# Editing a minibinder against the RNA polymerase subunit Rpo5

A phenylalanine on a loop is the landmark of this site, an aromatic ring flanked by a proline and a threonine. It belongs to Rpo5, a DNA-directed RNA polymerase subunit from the TACK group of archaea, and the binder is a helical miniprotein of 93 residues. All structures and binding effects here come from modelling and are not experimental results.

Target sequence: MRSSSKKKIDISNHELVPKHEILQLEEAYKLVKELGIKPEQLPWIRASDPVAKSIGAKPGDIIKITRKSPFTGESVTYRYVITG

Starting binder: GESKKEREGRAILNAYKAYYERGKRKYTELFNEAESKEDKQLVAAYFSKFVDFAIEDAIVLSKKMSSEKVKAGFRAAMKQQKKDANEMLALAQ

Here is the predicted structure of the unmutated complex.
């Protein structure tokens, strides 16, 4: 007898949830070139991080994180995906 | 009495705390609604990131305050918020 599927939660589009997107290769290259850094000098996030995993990020990817705050406005930050 | 700058700072602190509590309430609802361990872990991970951003906001706001009492309020809020994130992560184990 097969187990019934558990209810899945869809959090990705919630208004209070920071948006996580994998940068396209060209975007990632432009970013690190403009910043004058190597990609691994960005703050890290593990590939096993549940959010990174949920969006299909792999080691070497750069994740763009966008969030809105009524206090500080919209901000964009970046994280480099590492193994682990 | 409370000075004008302290009243203004306290109002901002209270608005900030109310915003955080609305977010915490929503993430708690999502966490409780999640049925699988995997989904609870995902909610907790997103909540932890919301908390990190809330702390960044608190730092920015606190730097604009002149009142040490109000600045202490932001520090206390950040301390509790870190605890909230860790607690949800632990519950998701």
């Amino acid at each position: 007898m097969r187990s019934s599927s558990k209810k899945k939660i869809d959090i990705s589009n919630h208004e209070l949830v920071p948006k996580h997107e994998i940068l396209q290769l060209e975007e990632a290259y432009k970013l690190v070139k403009e910043l004058g850094i190597k990609p691994e000098q960005l703050p890290w996030i593990r590939a096993s991080d549940p959010v990174a995993k949920s969006i299909g990020a792999k080691p070497g990817d750069i994740i763009k994180i966008t969030r809105k705050s009524p206090f500080t406005g919209e901000s964009v930050t970046y994280r480099y995906v590492i193994t682990g | 009495g409370e000075s004008k700058k302290e009243r203004e700072g306290r109002a901002i602190l209270n608005a900030y705390k109310a915003y955080y509590e609305r977010g915490k309430r929503k993430y708690t609802e999502l966490f409780n609604e999640a049925e699988s361990k995997e989904d609870k872990q995902l909610v907790a991970a997103y909540f932890s990131k919301f908390v990190d951003f809330a702390i960044e906001d608190a730092i920015v706001l606190s730097k604009k305050m002149s009142s040490e009492k109000v600045k202490a309020g932001f520090r206390a809020a950040m301390k509790q918020q870190k605890k909230d994130a860790n607690e949800m992560l632990a519950l998701a184990q």

The binder's first helix lies against the target's landmark Phe71 and a loop that includes Ile11, Leu16 and Val17. Its second helix runs from the target's Pro50 and Val51, past Asp49 and Arg67, to Thr72. Each round edits the parent, the best binder so far.

## Round 1: p.Tyr19Leu, p.Lys49His, p.Val60Gln

This variant is a far poorer predicted binder than the parent, and the model cannot place it reliably. In the parent, Tyr19 meets the target's Leu16, Pro70 and Phe71, Lys49 forms a salt bridge with target Asp49, and Val60 touches target Thr72. The edits remove a ring, a dependable charge and a nonpolar contact at once, so their effects cannot be separated.

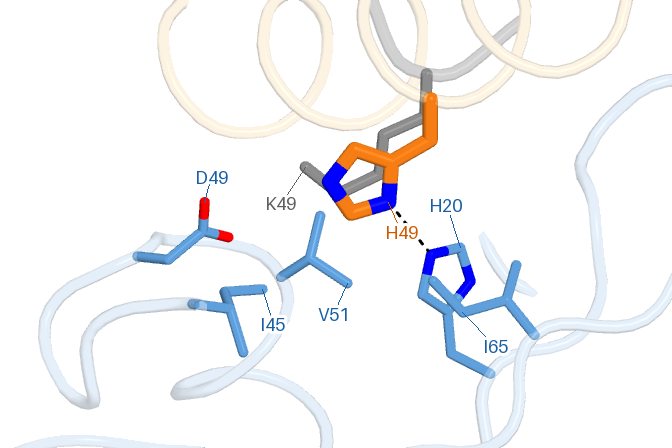
The p.Lys49His edit near target His20, Asp49 and Val51, with the old side chain gray, the new one orange and target residues blue. Throughout, dashed lines are the polar contacts of just the one model drawn; some don't hold up in repeat predictions, and the text doesn't count them.

## Round 2: p.Glu35Lys

The result is an equally good predicted binder, near enough, and the parent stays. Glu35, on a binder loop, only grazes the target's Lys6 and Lys7, and the new lysine finds no lasting partner. Charge probably matters little this far out.

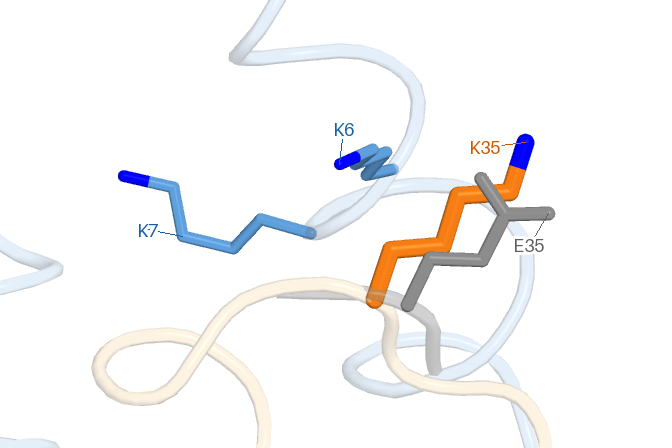
The p.Glu35Lys edit with target Lys6 and Lys7.

## Round 3: p.Lys49Met

With methionine, the design is a better predicted binder and becomes the parent. Lys49, in helix 2, lies against the target's His20 and Val51 while pairing with Asp49. Met49 gives up the salt bridge, keeps His20 and reaches Ile65 in place of Val51. A flexible, uncharged chain plausibly suits this partly nonpolar spot, though contacts along helix 1 also shift.

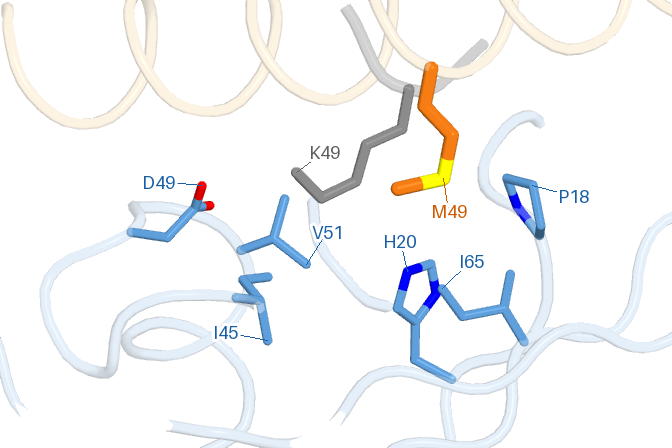
The p.Lys49Met edit among target His20, Asp49, Val51 and Ile65.

## Round 4: p.Tyr16His

This edit yields a much poorer predicted binder and is dropped. Both the old and new rings, in helix 1, touch target Phe71. Elsewhere, the binder's Asp39 and Val43 lose target Ile11 while Leu30 gains it. Histidine is smaller and more polar, but the contacts do not explain so large a decline.

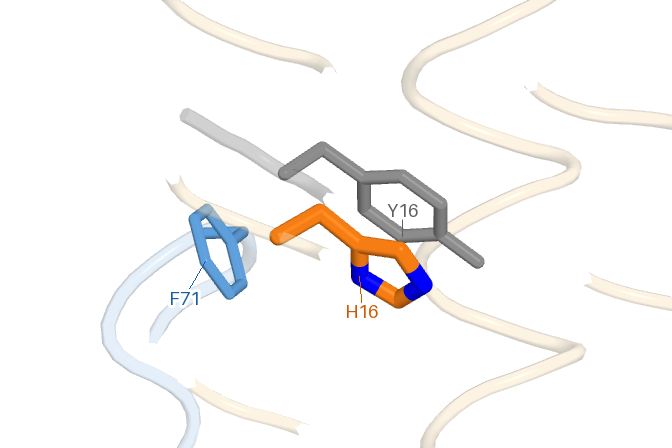
The p.Tyr16His edit beside target Phe71.

## Round 5: p.Leu61Phe

The variant is a poorer predicted binder, so leucine stays. Either side chain reaches target Phe71 from helix 2, but with phenylalanine the binder's neighboring Val60 loses target Thr72. The bulkier ring may disturb the local fit.

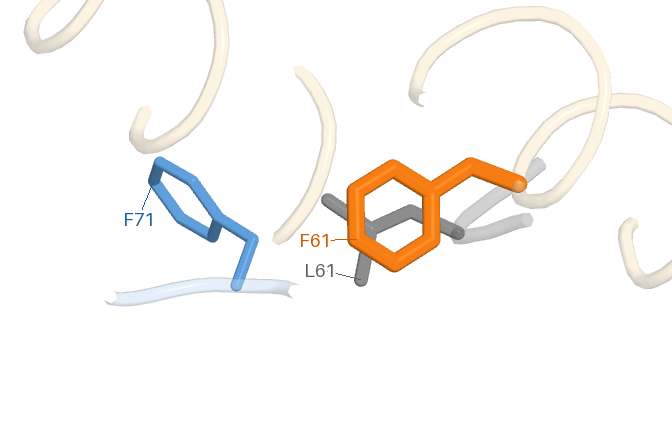
The p.Leu61Phe edit beside target Phe71.

## Round 6: p.Leu42Val, p.Met49Phe, p.Asp57Leu

Together these give a far poorer predicted binder with no trustworthy docked position, and none is kept. The parent's Leu42 covers the target's Ile11, Pro50, Val51 and Ser54, and valine has less reach. A rigid ring replaces the pliable Met49. Leucine can neither reproduce Asp57's salt bridge to target Arg67 nor its hydrogen bonds to Ser69 and Thr72. Any of these could contribute.

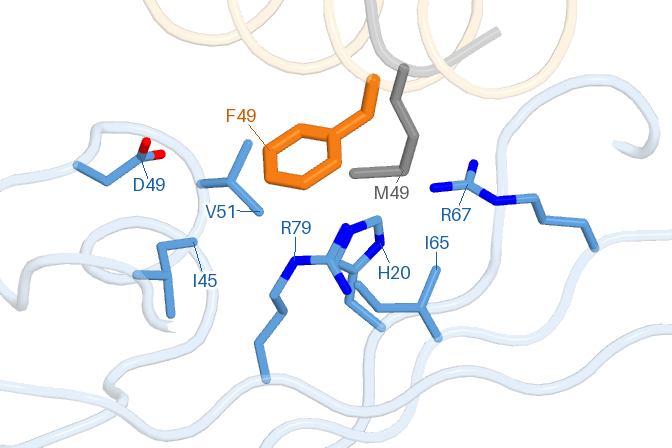
The p.Met49Phe edit among target His20, Asp49, Ile65 and Arg67.

## Round 7: p.Tyr16His, p.Lys26Phe, p.Met49Lys

This combination is a better predicted binder, and all three edits pass into the new parent. In helix 1, Lys26 touches only target Leu16, whereas Phe26 spreads over His14, Leu16 and Val17. His16 keeps the contact with target Phe71, and Lys49 restores the salt bridge to target Asp49. The binder's Arg22 also gains a salt bridge with target Glu15.

A broad ring against a largely nonpolar stretch of loop is an attractive explanation, but Phe26 is never tested alone. Notice that p.Tyr16His is unfavorable by itself and p.Met49Lys reverses an earlier gain: an edit's effect may depend on its company.

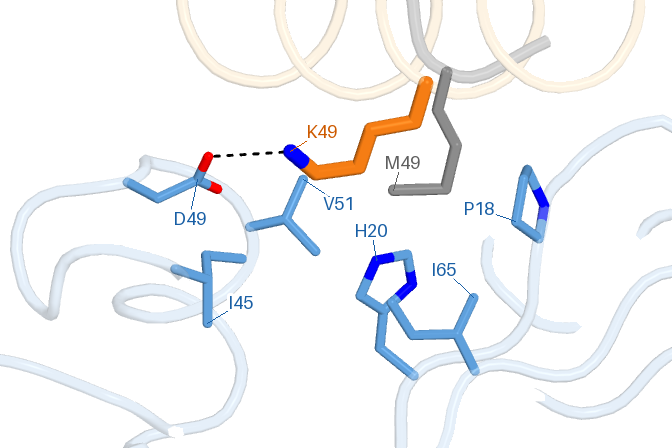
The p.Met49Lys edit among target His20, Asp49, Val51 and Ile65.

## Round 8: p.Phe26Gly, p.Lys49Arg, p.Phe53Leu

A much poorer predicted binder results, and the parent stands. Gly26 merely brushes target Leu16. Arg49 still pairs with target Asp49 but leaves His20 and Val51 and approaches the like charge of Arg79. Phe53, in helix 2, spans the target's Pro18, Ile65 and Arg67, whereas Leu53 retains only Arg67, adding a backbone hydrogen bond. Lost nonpolar contact and repulsion may both count.

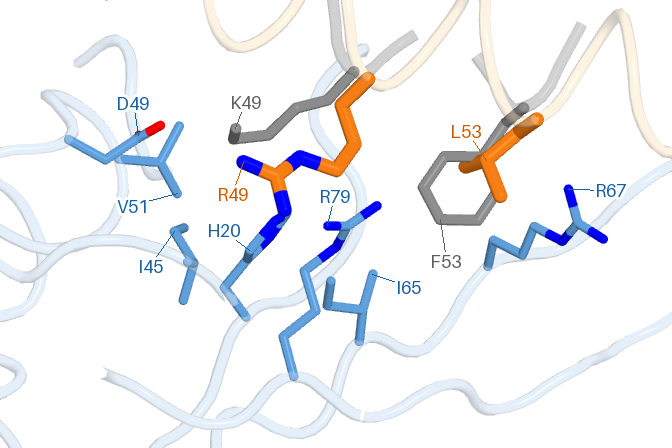
The p.Lys49Arg and p.Phe53Leu edits with target Asp49, Ile65, Arg67 and Arg79.

## Round 9: p.Leu42Asn

With asparagine, the design is a far poorer predicted binder and is set aside. Leu42 rests against the target helix bearing Pro50, Val51 and Ser54, while Asn42 only skims Pro50. A polar amide is probably a poor cover for this mostly hydrophobic patch.

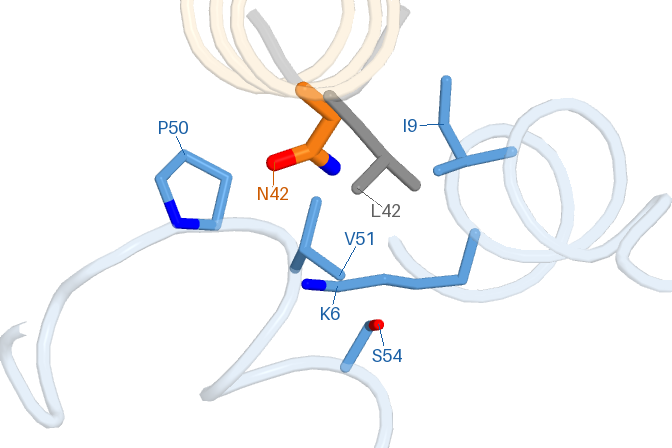
The p.Leu42Asn edit facing target Pro50, Val51 and Ser54.

## Round 10: p.Ala45Leu, p.Lys49Gln, p.Asp57Gly

The variant is a far poorer predicted binder, too uncertainly placed for its contacts to be read, and is discarded. The parent's small Ala45 sits against target Pro50, where leucine may not fit. Glutamine and glycine remove the charges that pair with target Asp49 and Arg67, and glycine also tends to destabilize helices. No single cause can be assigned.

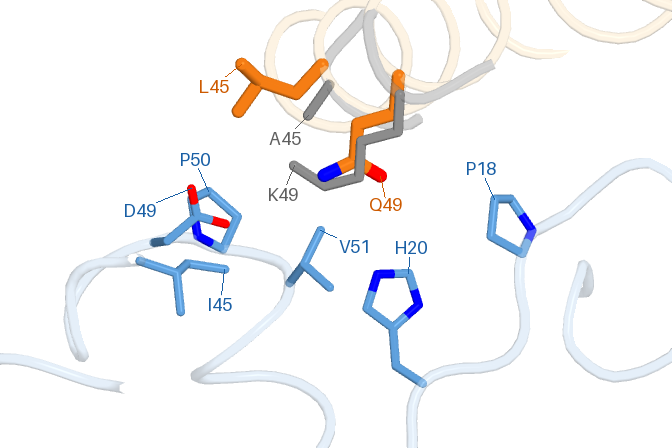
The p.Lys49Gln and p.Ala45Leu edits near target His20, Asp49, Pro50 and Val51.

## Round 11: p.Phe26His, p.Tyr46Val, p.Lys49Tyr

These edits make a much poorer predicted binder and are not retained. His26 keeps the target's His14 and Leu16 but loses Val17. Tyr46, in helix 2, bridges the target's Ile11, Val17 and Val51, whereas Val46 makes only glancing contacts. Tyr49 holds target His20 and Val51 without the salt bridge. Thinner hydrophobic packing is one plausible cause.

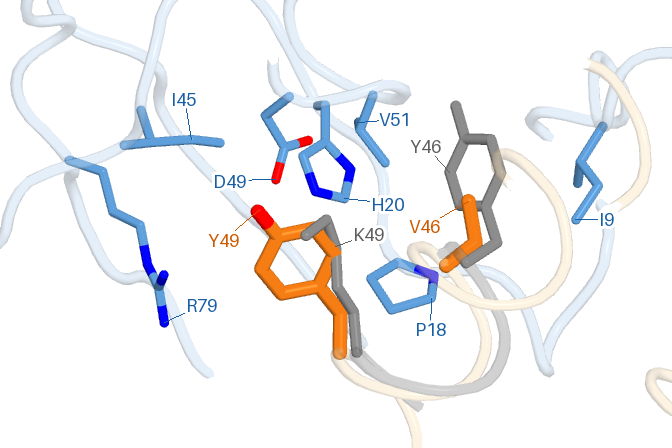
The p.Lys49Tyr and p.Tyr46Val edits near target Pro18, His20, Asp49 and Val51.

## Round 12: p.Tyr27Phe, p.Lys49Glu, p.Ala76Glu

This design is a poorer predicted binder, leaving the parent unchanged. Without its hydroxyl, residue 27 in helix 1 loses a hydrogen bond to the backbone of target Leu16, though it keeps Val17 and adds Ile11. Glu49 hydrogen-bonds to target His20 but cannot pair with the equally negative Asp49. Position 76, in helix 3, has no persistent target contact either way, so the other two edits are likelier causes.

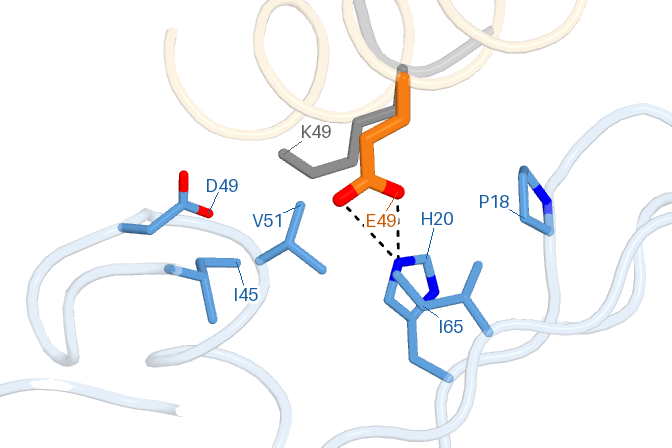
The p.Lys49Glu edit near target His20, Asp49 and Val51.

## Round 13: p.Ala15Arg

The variant is neither a better nor a poorer predicted binder to any clear degree, and alanine stays. Both residues touch target Phe71 from helix 1. Arginine finds no charged partner, so its extra length seems tolerated but unused.

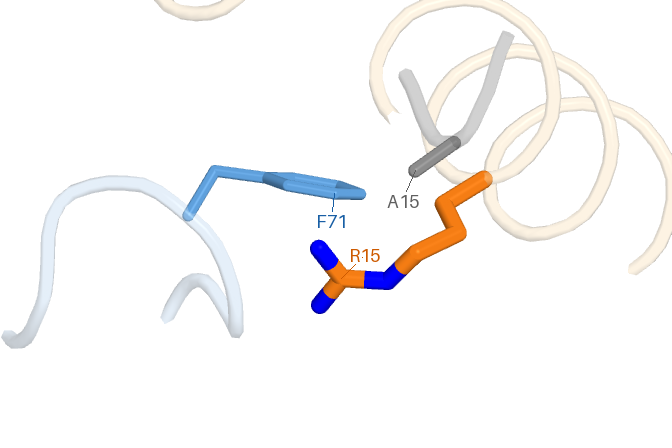
The p.Ala15Arg edit beside target Phe71.

## Round 14: p.Asp57Asn

Here the design is a far poorer predicted binder, and aspartate remains. Asn57 preserves the helix 2 hydrogen bonds to the target's Ser69 and Thr72 but loses the salt bridge to Arg67. The binder's Phe53 also moves off target Pro18 and Ile65 toward Lys68, Ser69 and Ser75. Since the two side chains are almost the same shape, the charge probably holds this region in register.

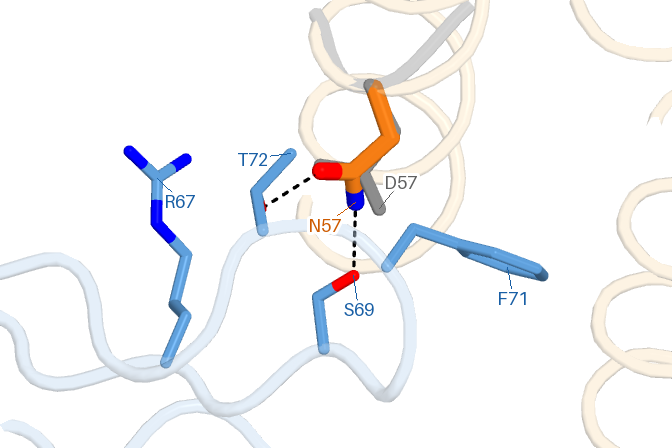
The p.Asp57Asn edit with target Arg67, Ser69 and Thr72.

## Round 15: p.Phe53Met

Methionine gives a poorer predicted binder and is not adopted. It keeps the target's Pro18, Ile65 and Arg67 and even adds a backbone hydrogen bond to Arg67, so lost partners cannot explain the result. A flat, rigid ring may simply fill this surface better.

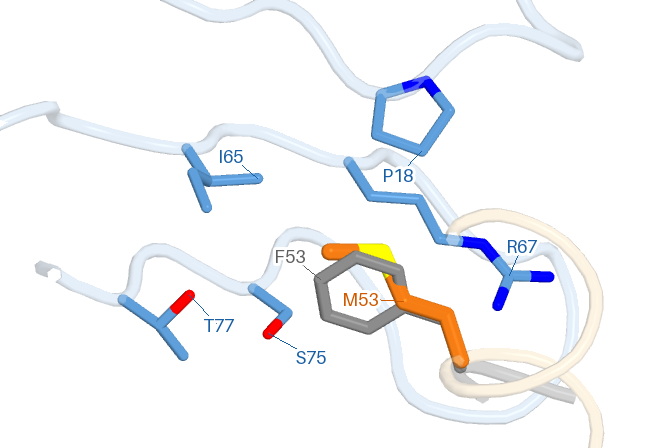
The p.Phe53Met edit against target Pro18, Ile65 and Arg67.

## Round 16: p.Leu42Ile

The design is about as good a predicted binder as the parent, which is retained. Ile42 keeps the target's Pro50 and Ser54 but loses Val51. Set beside asparagine in round 9, this suggests that hydrophobic bulk matters more here than exact branching.

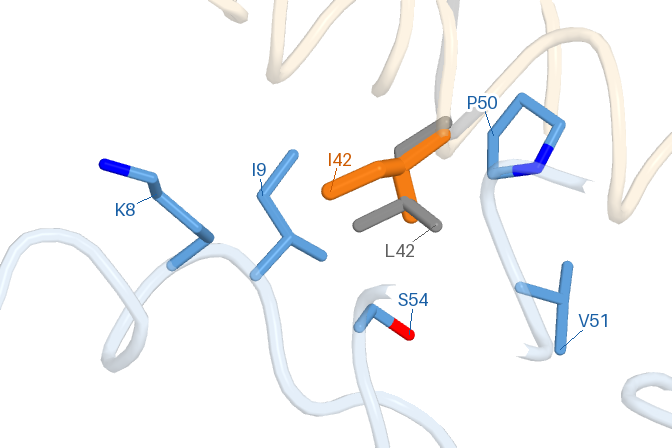
The p.Leu42Ile edit facing target Pro50, Val51 and Ser54.

## Round 17: p.His16Phe, p.Lys49Met, p.Phe53Asn

This set is a poorer predicted binder and is not carried forward. Phe16 touches target Phe71, as histidine does. Met49 keeps target His20 and Val51 but forfeits the salt bridge, and Asn53 retains target Arg67 while losing Pro18 and Ile65. Losing the ring at 53 would fit round 15, but that edit is not isolated here.

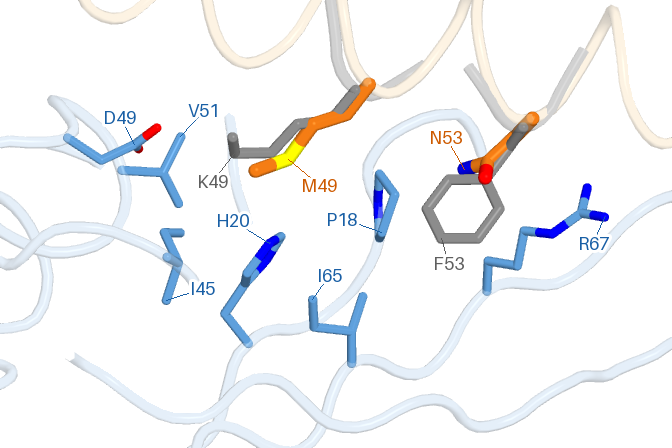
The p.Lys49Met and p.Phe53Asn edits with target Pro18, His20, Asp49, Ile65 and Arg67.

## The resulting design

The best design comes from round 7. It is a far better predicted binder than the start, with a confidently modelled interface, yet differs only by p.Tyr16His and p.Lys26Phe.

Final binder: GESKKEREGRAILNAHKAYYERGKRFYTELFNEAESKEDKQLVAAYFSKFVDFAIEDAIVLSKKMSSEKVKAGFRAAMKQQKKDANEMLALAQ

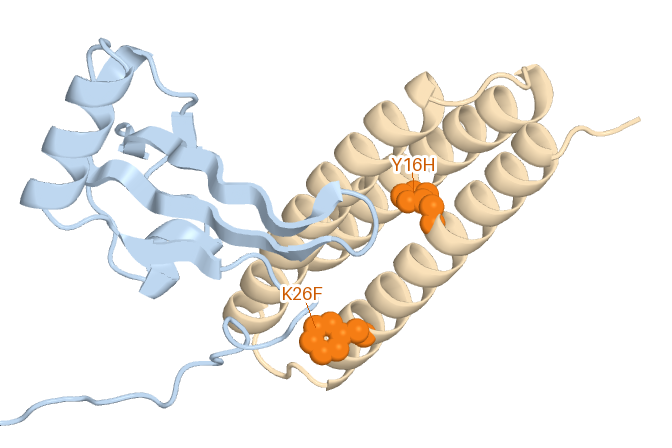
The whole final complex, with the target pale blue, the binder pale orange and side chains that differ from the start as orange spheres.

## What this target wants

Single edits give the clearest guidance, and it concerns helix 2. The predictions favor a negative Asp57 facing target Arg67, an aromatic Phe53 over target Pro18 and Ile65, and leucine or isoleucine at 42 against target Pro50. Position 49 depends on context: methionine wins in the starting background, while the best design pairs lysine with target Asp49.

Less directly, the predictions favor Phe26, Tyr27 and Tyr46 against the target loop from Ile11 to Val17, and a small Ala45 beside target Pro50. The binder's His16, Tyr19 and Leu61 surround target Phe71, though histidine succeeds only alongside other edits.

The models argue against neutralizing Asp57, putting a polar amide at 42, giving up the ring at 53 or enlarging Leu61 to phenylalanine. A positive charge at 15 or 35 brings no predicted benefit.